One proline stands out on this target: it lies at the surface, at the start of the site's main helix, and several binder loops meet around it. The target is a nucleotidyltransferase domain-containing protein from *Geosporobacter subterraneus*, and the binder is a nanobody, a single antibody domain that reaches its target mainly through three loops, CDR1 to CDR3.

Target sequence: MMNNSENKPISKELNQYQTIPLIIDVIIKQVDPQKIILFGSCAKRYISKNSDIDLCVVIDEIQSPKHKRKMKISLLEKLLQITEHEVDILICSKEEWEKNHKDKSTFIGKIAGEGELIYGR

Starting nanobody: QVQLQESGGGLVQAGGSLRLSCAASGNTSSIAFMGWYRQAPGKEREFVAGIIYQLPIYADSVKGRFTISRDNAKNTVYLQMNSLKPEDTAVYYCAAVDASTRKDYWGQGTQVTVSS

Here is the predicted structure of the unmutated complex.
């Protein structure tokens, strides 16, 4: 008889879909983002056990390039506790997003066109 | 603790439709993922569709045929399955992830059988 507890086997591919919500929760609590955009292979709606997780994290303000780098490093350190998958995080300000998201020649513009909004306030 | 209650499985002819429901009860305030996995006899359980925060995600094999939706007020996720094929035959399991406790929850499964 199957138990609806945690006894059922879970493949690595299943773990990835169950891990992304944990990653998003860490980001929300650490930096309080305006939005988070999933892009890359996961946003193309095919996810394999080896897919990188590519996230664009839009925050209200970036005080300095040093502040941005420190924030990214702190996030990545916490995310290593959750998953062995590669998590690539691009952090940008609301101002940078608003300036570039309609311009597909920019990296932000490509993310806006190809990515999927996973969280927004 | 979170409990998941599935409904809506059954027998249907190829080309037909079914709608699965999964209601979450208990401490649901931190559930950040709800979705569906399926397992056919002799195969590994595979992802079908889910909603991660605000984003629906689908396996390639079901894109365009299945639609997932969520009623946050009722903590219920629905899977509308159209254009069903015999290869969709499986036990379908509802799953949820609580982001605060980092725990997975699973339903007991509901059988979907698609006859040719």
């Amino acid at each position: 008889m199957m138990n609806n507890s945690e006894n059922k086997p879970i493949s690595k591919e299943l773990n990835q879909y169950q891990t992304i919500p944990l990653i998003i929760d860490v980001i929300i609590k650490q930096v309080d983002p305006q939005k988070i955009i999933l892009f890359g292979s996961c946003a193309k709606r095919y996810i394999s056990k080896n897919s990188d997780i590519d996230l664009c994290v839009v925050i209200d303000e970036i005080q300095s390039p040093k502040h941005k780098r420190k924030m990214k490093i702190s996030l990545l350190e916490k995310l290593l506790q959750i998953t062995e998958h590669e998590v690539d995080i691009l952090i940008c300000s609301k101002e940078e997003w608003e300036k570039n998201h309609k311009d597909k020649s920019t990296f932000i513009g490509k993310i806006a066109g190809e990515g999927e909004l996973i969280y927004g306030r | 603790q979170v409990q998941l209650q599935e409904s809506g499985g059954g027998l249907v002819q190829a080309g037909g439709s079914l709608r699965l429901s999964c209601a979450a009860s208990g401490n649901t305030s931190s559930i950040a993922f709800m979705g569906w996995y399926r397992q056919a006899p002799g195969k590994e359980r595979e992802f079908v569709a889910g909603i991660i925060y605000q984003l629906p995600i689908y396996a390639d094999s079901v894109k365009g045929r299945f639609t997932i939706s969520r009623d946050n007020a009722k903590n219920t996720v629905y899977l509308q399955m159209n254009s069903l094929k015999p290869e969709d035959t499986a036990v379908y399991y509802c799953a949820a992830v609580d982001a605060s406790t980092r725990k997975d929850y699973w339903g007991q499964g509901t059988q979907v059988t698609v006859s040719s």

Residues are numbered sequentially along each chain. Every structure here is modelled, and every verdict reflects how favorably a structure prediction model rates the interface; nothing has been measured.

That proline is target P21. In the starting model, binder F33 (CDR1) and I52 and Y53 (CDR2) pack against it. Nearby, CDR2 runs along a target strand containing I118, while CDR3 lies over target Q18, L22 and D25. The surface is largely greasy, with charged residues such as target E13 and R45 towards its edges.

## Q54I, K103Q and D104Y

What happens when CDR2 takes Q54I while CDR3 takes K103Q and D104Y? The variant outperforms the starting design in silico and becomes the running best. Q54 packed on target Y119 and bonded to the backbone of G120; I54 gives these up, packs on L117 and I118, and keeps its backbone pairing with I118. Position 103 has no steady contact either way. D104 made only slight contact, whereas Y104 packs on target K12, E13 and Q18 and hydrogen-bonds to E13. Tyrosine's larger surface may help, but the three substitutions arrive together and the pose shifts, so none earns sole credit.

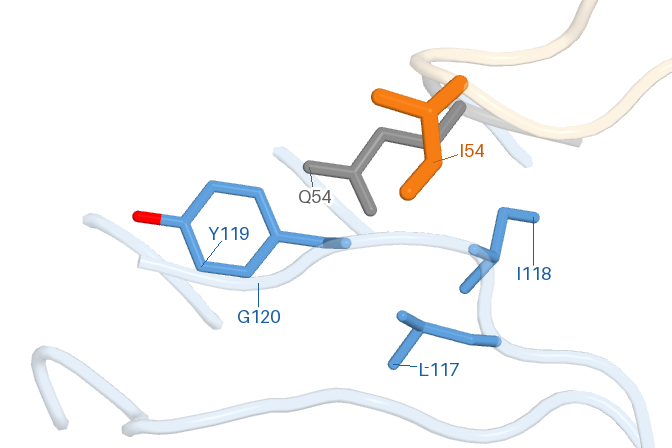
Q54I in orange over the old side chain in gray, with target L117, I118, Y119 and G120 in blue. The close-ups each come from a single predicted structure, whose polar contacts are dashed; the text counts only contacts that most of the models share.

## L55S, P56V and S100G

Can CDR2 accept L55S and P56V, with S100G in CDR3? This variant is predicted to bind far worse, so the running best stays. L55 packed on target E116 and I118; S55 keeps only I118. V56 loses the backbone hydrogen bond that P56 made to target R45, and position 100 contributes little before or after. The pose also shifts, costing I52 its contact with I118. Small, polar serine probably covers this greasy patch less well than leucine, though the trial cannot separate the three changes.

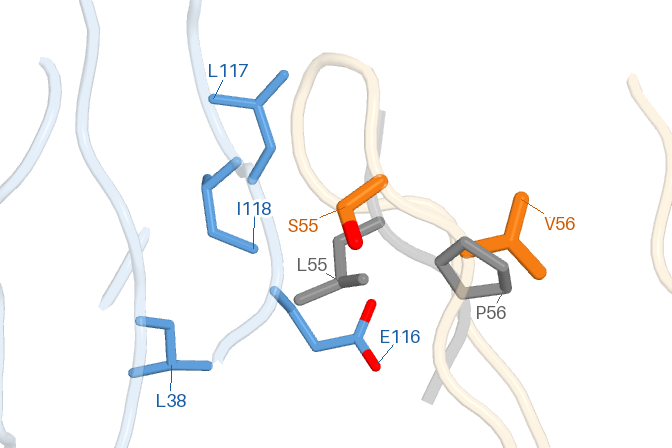
L55S and P56V beside target L38, E116, L117 and I118.

## Y105H

How does the end of CDR3 respond to Y105H alone? The variant ranks lower than the running best and is not carried forward. Y105 packed on target S5, while H105 has no steady partner. The pose shifts, and binder I57 loses target R45 even as I52 gains I20. Histidine's smaller ring may simply reach less of the target.

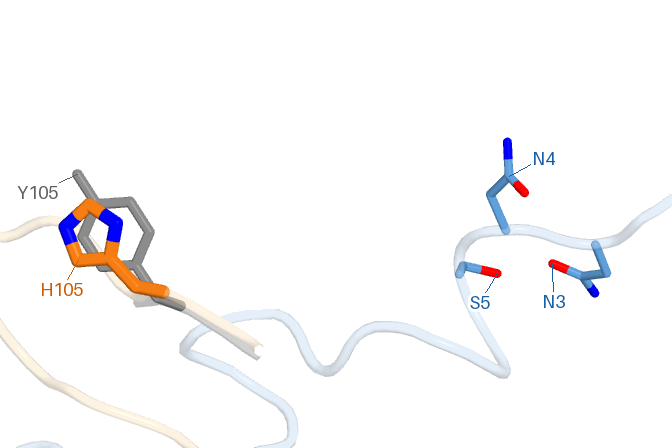
Y105H near target N3, N4 and S5.

## A32M, Y53K and L55Q

Would A32M in CDR1, together with Y53K and L55Q in CDR2, suit the site around the proline? It is expected to be a far weaker binder, and the running best stands. Y53 had packed on target P21, I24, I28, I118 and Y119 and bonded to the backbone of D25; L55 had covered E116 and I118. The model finds no reliable placement for the variant, so its new contacts cannot be read. A charged lysine and a polar glutamine probably fit poorly against so many greasy neighbors.

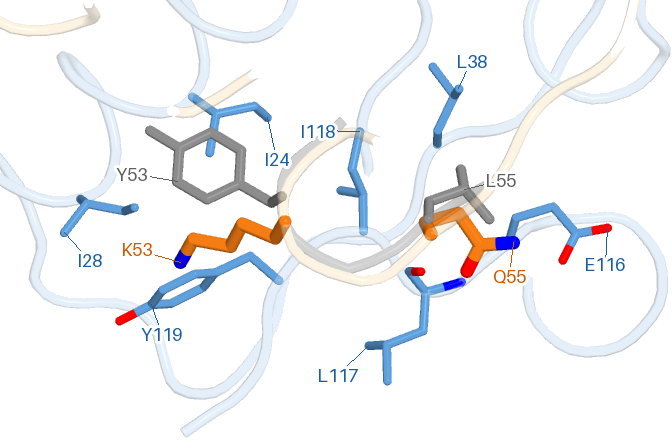
Y53K and L55Q, with the variant laid onto the earlier design's pose, near target I24, I28, L38, E116, L117, I118 and Y119.

## Y58Q

At the edge of CDR2, what does Y58Q do by itself? It is predicted to be beneficial, and Q58 joins the running best. Yet both side chains only graze target R45. The one recorded gain is elsewhere, where binder Y37 now packs on target N15. The contacts at position 58 do not explain the improvement.

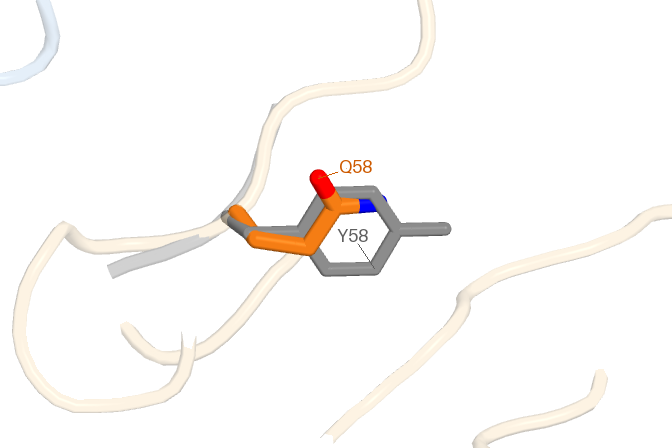
Y58Q, with no target residue close enough to be drawn.

## A99V, R102N and Y104E

Does CDR3 work better with A99V, R102N and Y104E? The variant underperforms in silico, leaving the running best unchanged. V99 adds target P21 and L22 to the D25 contact that A99 already had. Meanwhile N102 keeps L22 but loses I82, and E104 swaps K12, E13 and Q18 for I10 alone, without the hydrogen bond to E13. Losing tyrosine's broad aromatic surface may outweigh the gain at 99, but the bundle leaves that open.

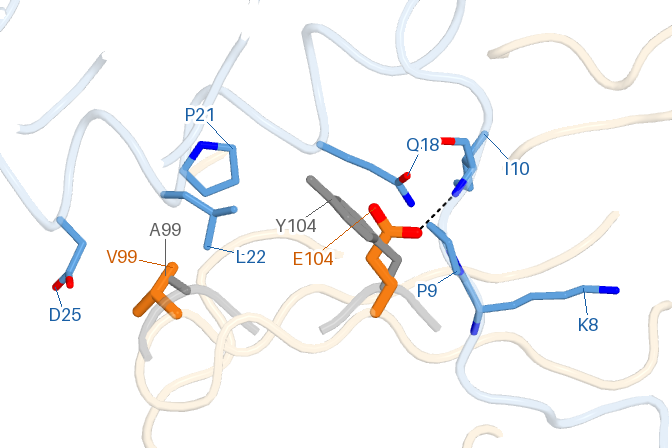
Y104E and A99V near target K8, P9, I10, Q18, P21, L22 and D25.

## Y53M, I57E and Y104M

Could Y53M and I57E in CDR2 pair well with Y104M in CDR3? This variant ranks far lower, and the running best remains. Y53 had bonded to the backbone of target P21 and packed on P21, I24, I28 and I118; I57 had packed on Y17 and R45; Y104 had gripped K12, E13 and Q18. No dependable pose replaces them. Methionine cannot supply a tyrosine hydroxyl, which may matter at both 53 and 104.

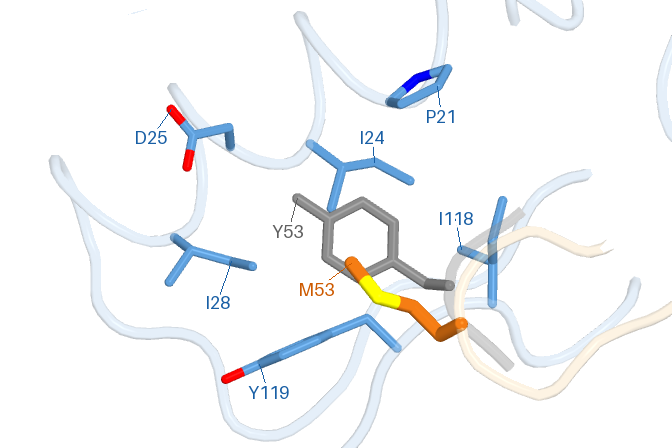
Y53M, with the variant laid onto the earlier design's pose, near target P21, I24, D25, I28, I118 and Y119.

## D98N, A99G and Y104D

What follows from D98N, A99G and Y104D, all in CDR3? Binding is predicted to be far worse, so nothing carries over. N98 grazes target L22 just as D98 did. G99 loosens the contact with D25, and D104 trades K12, E13 and Q18 for L14. Further off, Y53 loses its bond to the backbone of P21 and Y37 loses N15. Shorter side chains at 99 and 104 probably leave part of the surface uncovered.

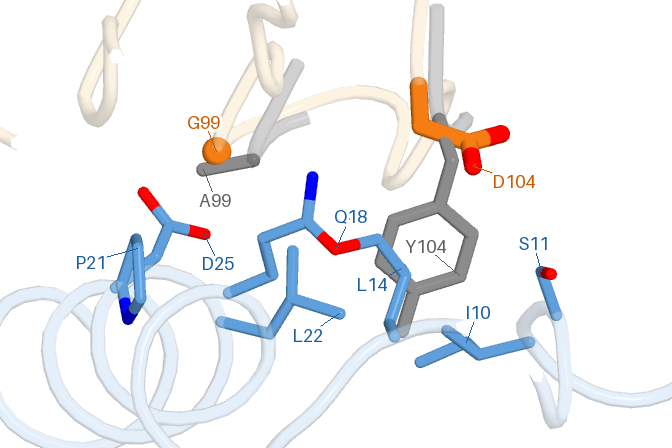
Y104D and A99G near target I10, S11, L14, Q18, P21, L22 and D25.

## I54F, L55F and I57V

If greasy residues suit CDR2, how do I54F, L55F and I57V fare? The variant is expected to be a far weaker binder, and the running best holds. F55 actually gains target L38 and R45 while keeping E116 and I118, and V57 keeps Y17 and R45. But F54 barely meets I118 and loses the backbone pairing, while F33 loses P21 and Y37 loses L14 and N15. The extra bulk may disturb the fit: more contact at one position does not guarantee a better whole.

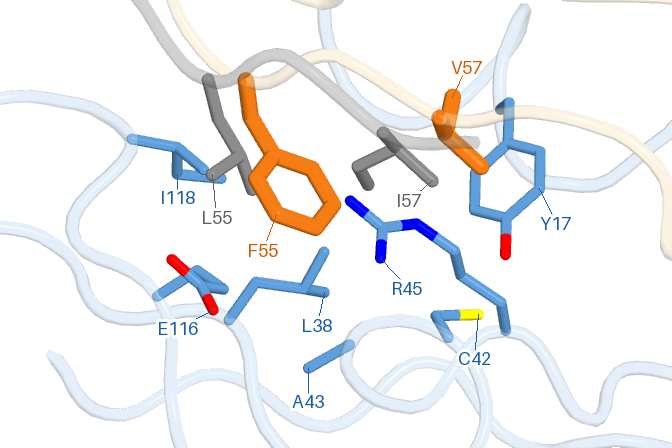
L55F and I57V near target Y17, L38, C42, A43, R45, E116 and I118.

## Y105Q

Position 105 returns with Y105Q alone: is glutamine tolerated? It is predicted to be strongly deleterious, and Y105 stays. In the current running best, Y105 has no steady target contact, and Q105 only brushes target S5, E6 and N7. The visible losses lie elsewhere: after a shift in pose, binder Y37 and R45 both lose target L14, and Y104 loses K12. Any effect of tyrosine here may therefore be indirect.

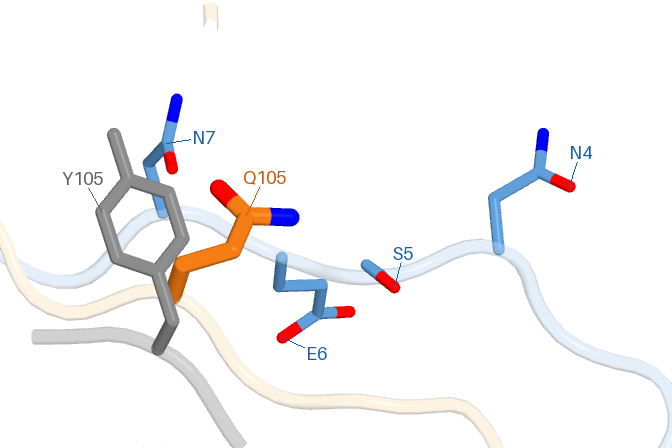
Y105Q near target N4, S5, E6 and N7.

## F33W, A95F and V97I

Is there room for F33W in CDR1 alongside A95F and V97I in CDR3? The variant ranks far below the running best, which is kept. W33 holds target P21 but loses Y17 and Q18, F95 finds no steady partner, and I97 keeps Q18 but loses L22. Binder Y37 also loses its hydrogen bond to N15. All three side chains grow, so crowding is a plausible cause, though not one assigned to a single position.

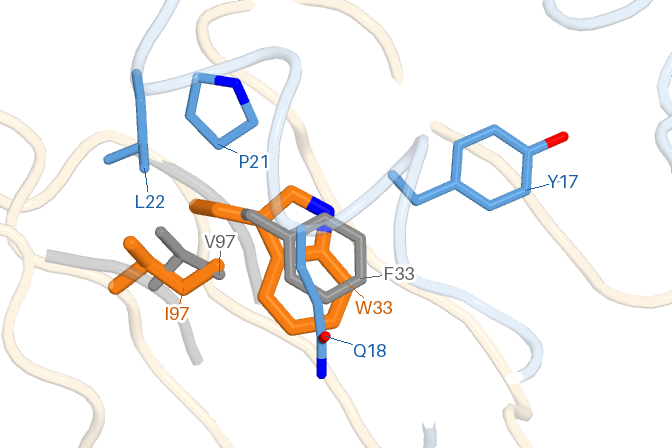
F33W and V97I near target Y17, Q18, P21 and L22.

## Y104T

With Y104T as the only substitution, what does position 104 reveal? The variant is predicted to bind worse, and Y104 is retained. T104 forms a hydrogen bond to target Q18 but gives up the packing on K12, E13 and Q18 and the bond to E13. Binder F33 also loses Q18, and Y37 loses N15. Threonine is much smaller than tyrosine, which likely accounts for some of the lost coverage.

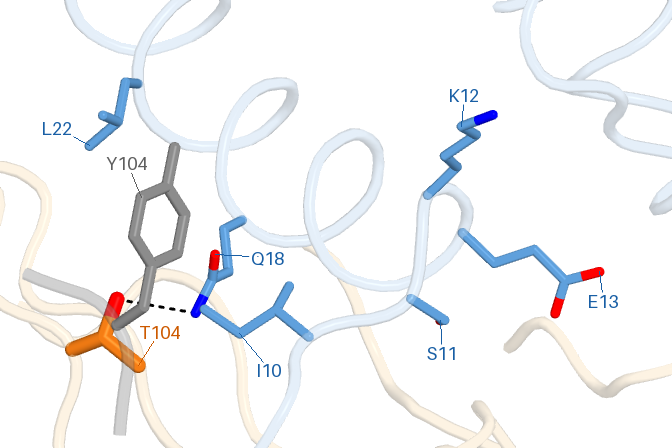
Y104T near target I10, S11, K12, E13, Q18 and L22.

## P56L, I57V and Q58Y

How does CDR2 behave with P56L, I57V and a return to tyrosine through Q58Y? It underperforms the running best in silico, so Q58 stays. None of the three new residues keeps a steady target contact: the backbone bond from 56 to target R45 goes, as does I57's packing on Y17 and R45. Because V57 kept those partners in an earlier variant, the shifted pose seems a likelier cause than valine's size.

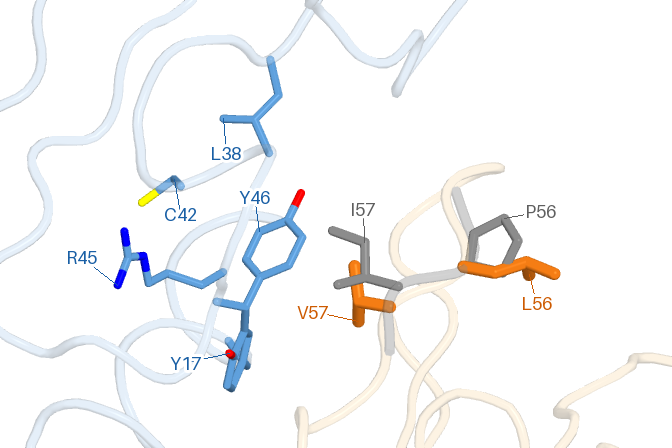
I57V and P56L near target Y17, L38, C42, R45 and Y46.

## Y53D, L55D and Y104W

What do two aspartates, Y53D and L55D, do in CDR2 when CDR3 takes Y104W? The variant is predicted to bind far worse, and the running best continues. The old residues packed on target P21, I24, I28 and I118 (Y53), E116 and I118 (L55), and K12, E13 and Q18 (Y104). No trustworthy pose shows what replaces them. Negative charge probably suits the greasy surface badly, and at 55 it would also face acidic E116.

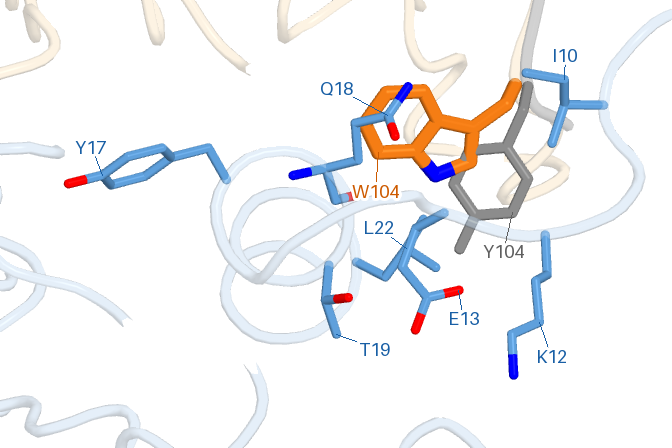
Y104W, with the variant laid onto the earlier design's pose, near target I10, K12, E13, Y17, Q18, T19 and L22.

## Y53N, P56I and Y105Q

Does asparagine serve at 53 when Y53N is joined by P56I and Y105Q? It is expected to be a much weaker binder, so the running best is untouched. Y53's packing and its bond to the backbone of target P21 were at stake, along with P56's backbone bond to R45. Again the placement is too uncertain to read. Asparagine lacks tyrosine's aromatic ring, a likely handicap, but Y105Q already fared far worse alone.

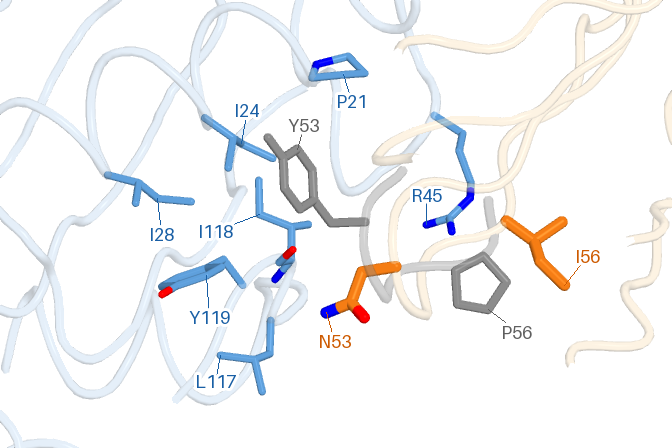
Y53N and P56I near target P21, I24, I28, R45, L117, I118 and Y119.

## F33Y, P56I and A99S

Three modest changes, F33Y, P56I and A99S: are they modest in effect? In silico the variant falls far behind the running best and is set aside. Yet Y33 still packs on target Y17, Q18 and P21, I56 keeps the backbone bond to R45, and S99 still meets D25. The recorded loss is the backbone pairing between I54 and target I118. The local contacts do not explain so large a drop.

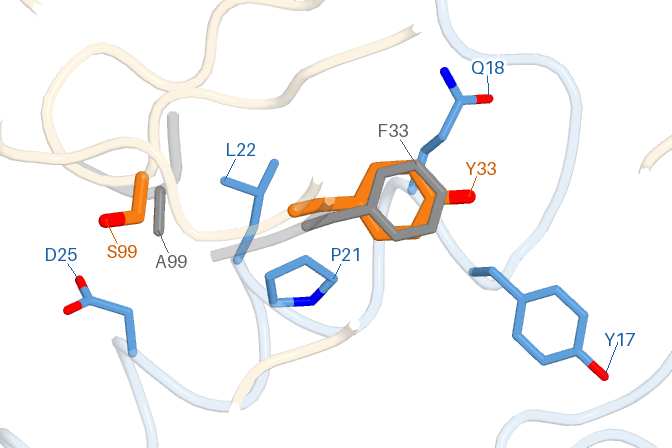
F33Y and A99S near target Y17, Q18, P21, L22 and D25.

## F33Y

What remains when F33Y is tried alone? It ranks lower than the running best, so F33 stays for now. Y33 keeps all three partners, target Y17, Q18 and P21, but Y37 loses N15 and Y53 loses its bond to the backbone of P21. The added hydroxyl may be unwelcome in this greasy setting, though the direct contacts do not show why.

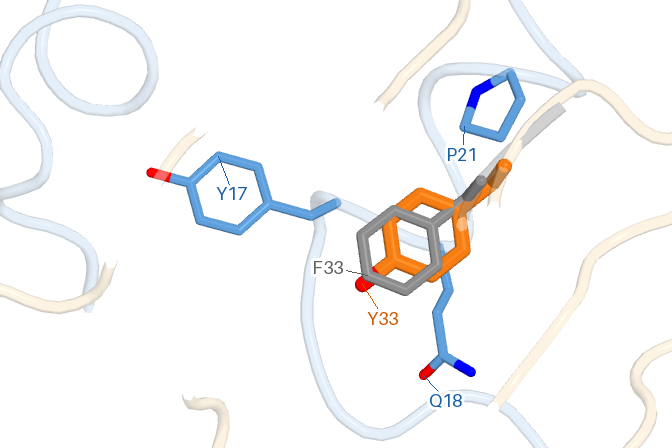
F33Y near target Y17, Q18 and P21.

## A32L, L55K and Y104E

Can A32L in CDR1 sit alongside L55K in CDR2 and Y104E in CDR3? The variant is predicted to be strongly deleterious, and the running best is unchanged. A32 only grazed target P21, but L55 packed on E116 and I118, and Y104 on K12, E13 and Q18. The new pose is unreliable. Lysine could in principle attract E116, yet its charge may be costly beside greasy I118.

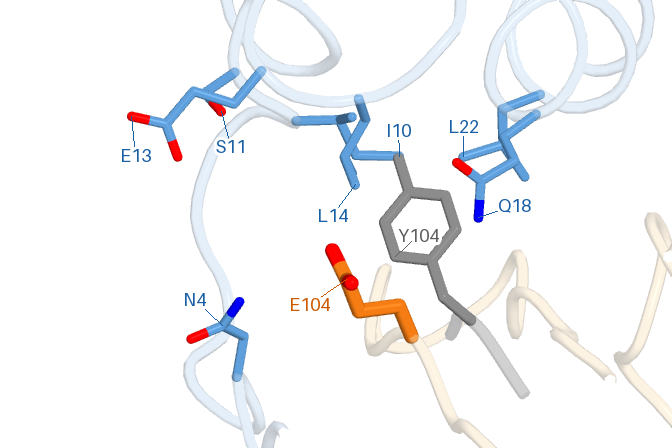
Y104E near target N4, I10, S11, E13, L14, Q18 and L22.

## F33A, P56T and A99V

Finally, how do F33A in CDR1, P56T in CDR2 and A99V in CDR3 perform together? The variant ranks higher and becomes the new running best. A33 keeps target P21 but releases Y17 and Q18, and T56 only grazes R45, without the old backbone bond. V99 adds P21 and L22 to D25, while I54 gains Y119 and Y104 gains I10. Valine's larger greasy surface may compensate for the smaller residue at 33, but the credit belongs to the set.

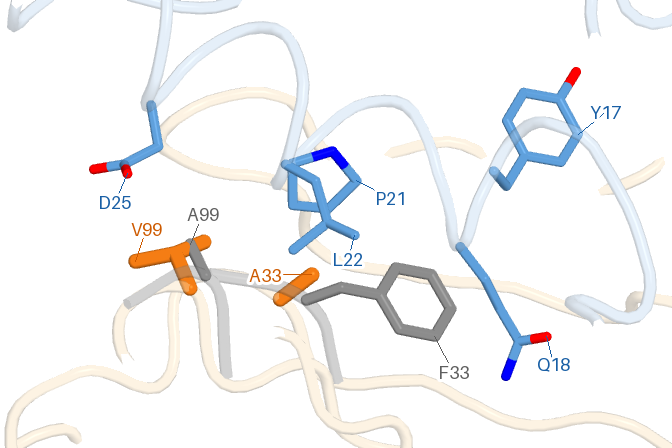
A99V and F33A near target Y17, Q18, P21, L22 and D25.

This last variant is the overall best, and is predicted to bind far better than the starting design.

Final nanobody: QVQLQESGGGLVQAGGSLRLSCAASGNTSSIAAMGWYRQAPGKEREFVAGIIYILTIQADSVKGRFTISRDNAKNTVYLQMNSLKPEDTAVYYCAAVDVSTRQYYWGQGTQVTVSS

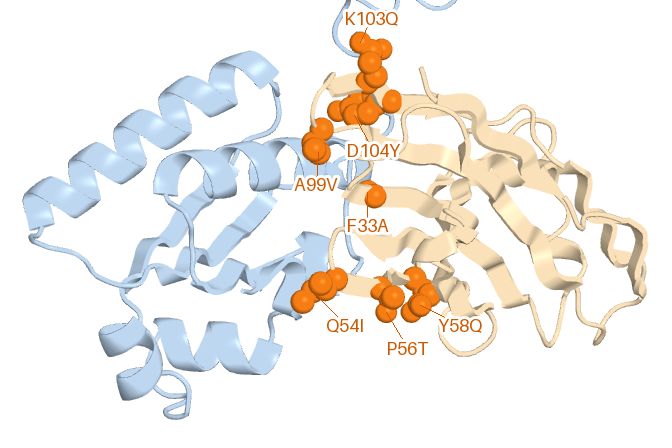
The whole final complex, with the target pale blue, the binder pale orange, and side chains that differ from the start as orange spheres.

## What this target wants from a binder

The predictions favor a greasy CDR2 centre. Binder I52, Y53, I54 and L55 meet target P21, I24, I28 and the strand around I118. Tyrosine at 53 combines an aromatic ring with a hydrogen bond to the backbone of P21; every replacement tried fared far worse, always in company. At 55, leucine is favored over serine, glutamine, phenylalanine, aspartate and lysine, with the same caution. Isoleucine at 54 belongs to a successful set, while phenylalanine there belongs to a poor one.

In CDR3, tyrosine at 104 suits the mixed patch of target I10, K12, E13 and Q18. Threonine alone is predicted to be worse, and the other replacements failed in bundles. Keeping Y105 is also favored, since both single substitutions ranked lower, though its contacts do not say why. Valine at 99 gains contact with P21 and L22, but it appears in one better and one worse variant, so its own value is unsettled.

At the edges, glutamine at 58 has support from a single substitution, without a clear contact reason. Alanine at 33 works within the final set, whereas tyrosine alone at that position ranked below phenylalanine. I57 is best kept for its contact with target Y17 and R45, although its replacements were never tested alone.

The predictions advise against placing charge in the greasy centre of CDR2, shrinking Y104, or adding bulk merely to gain contacts. What they favor is a fit that holds across all the loops at once.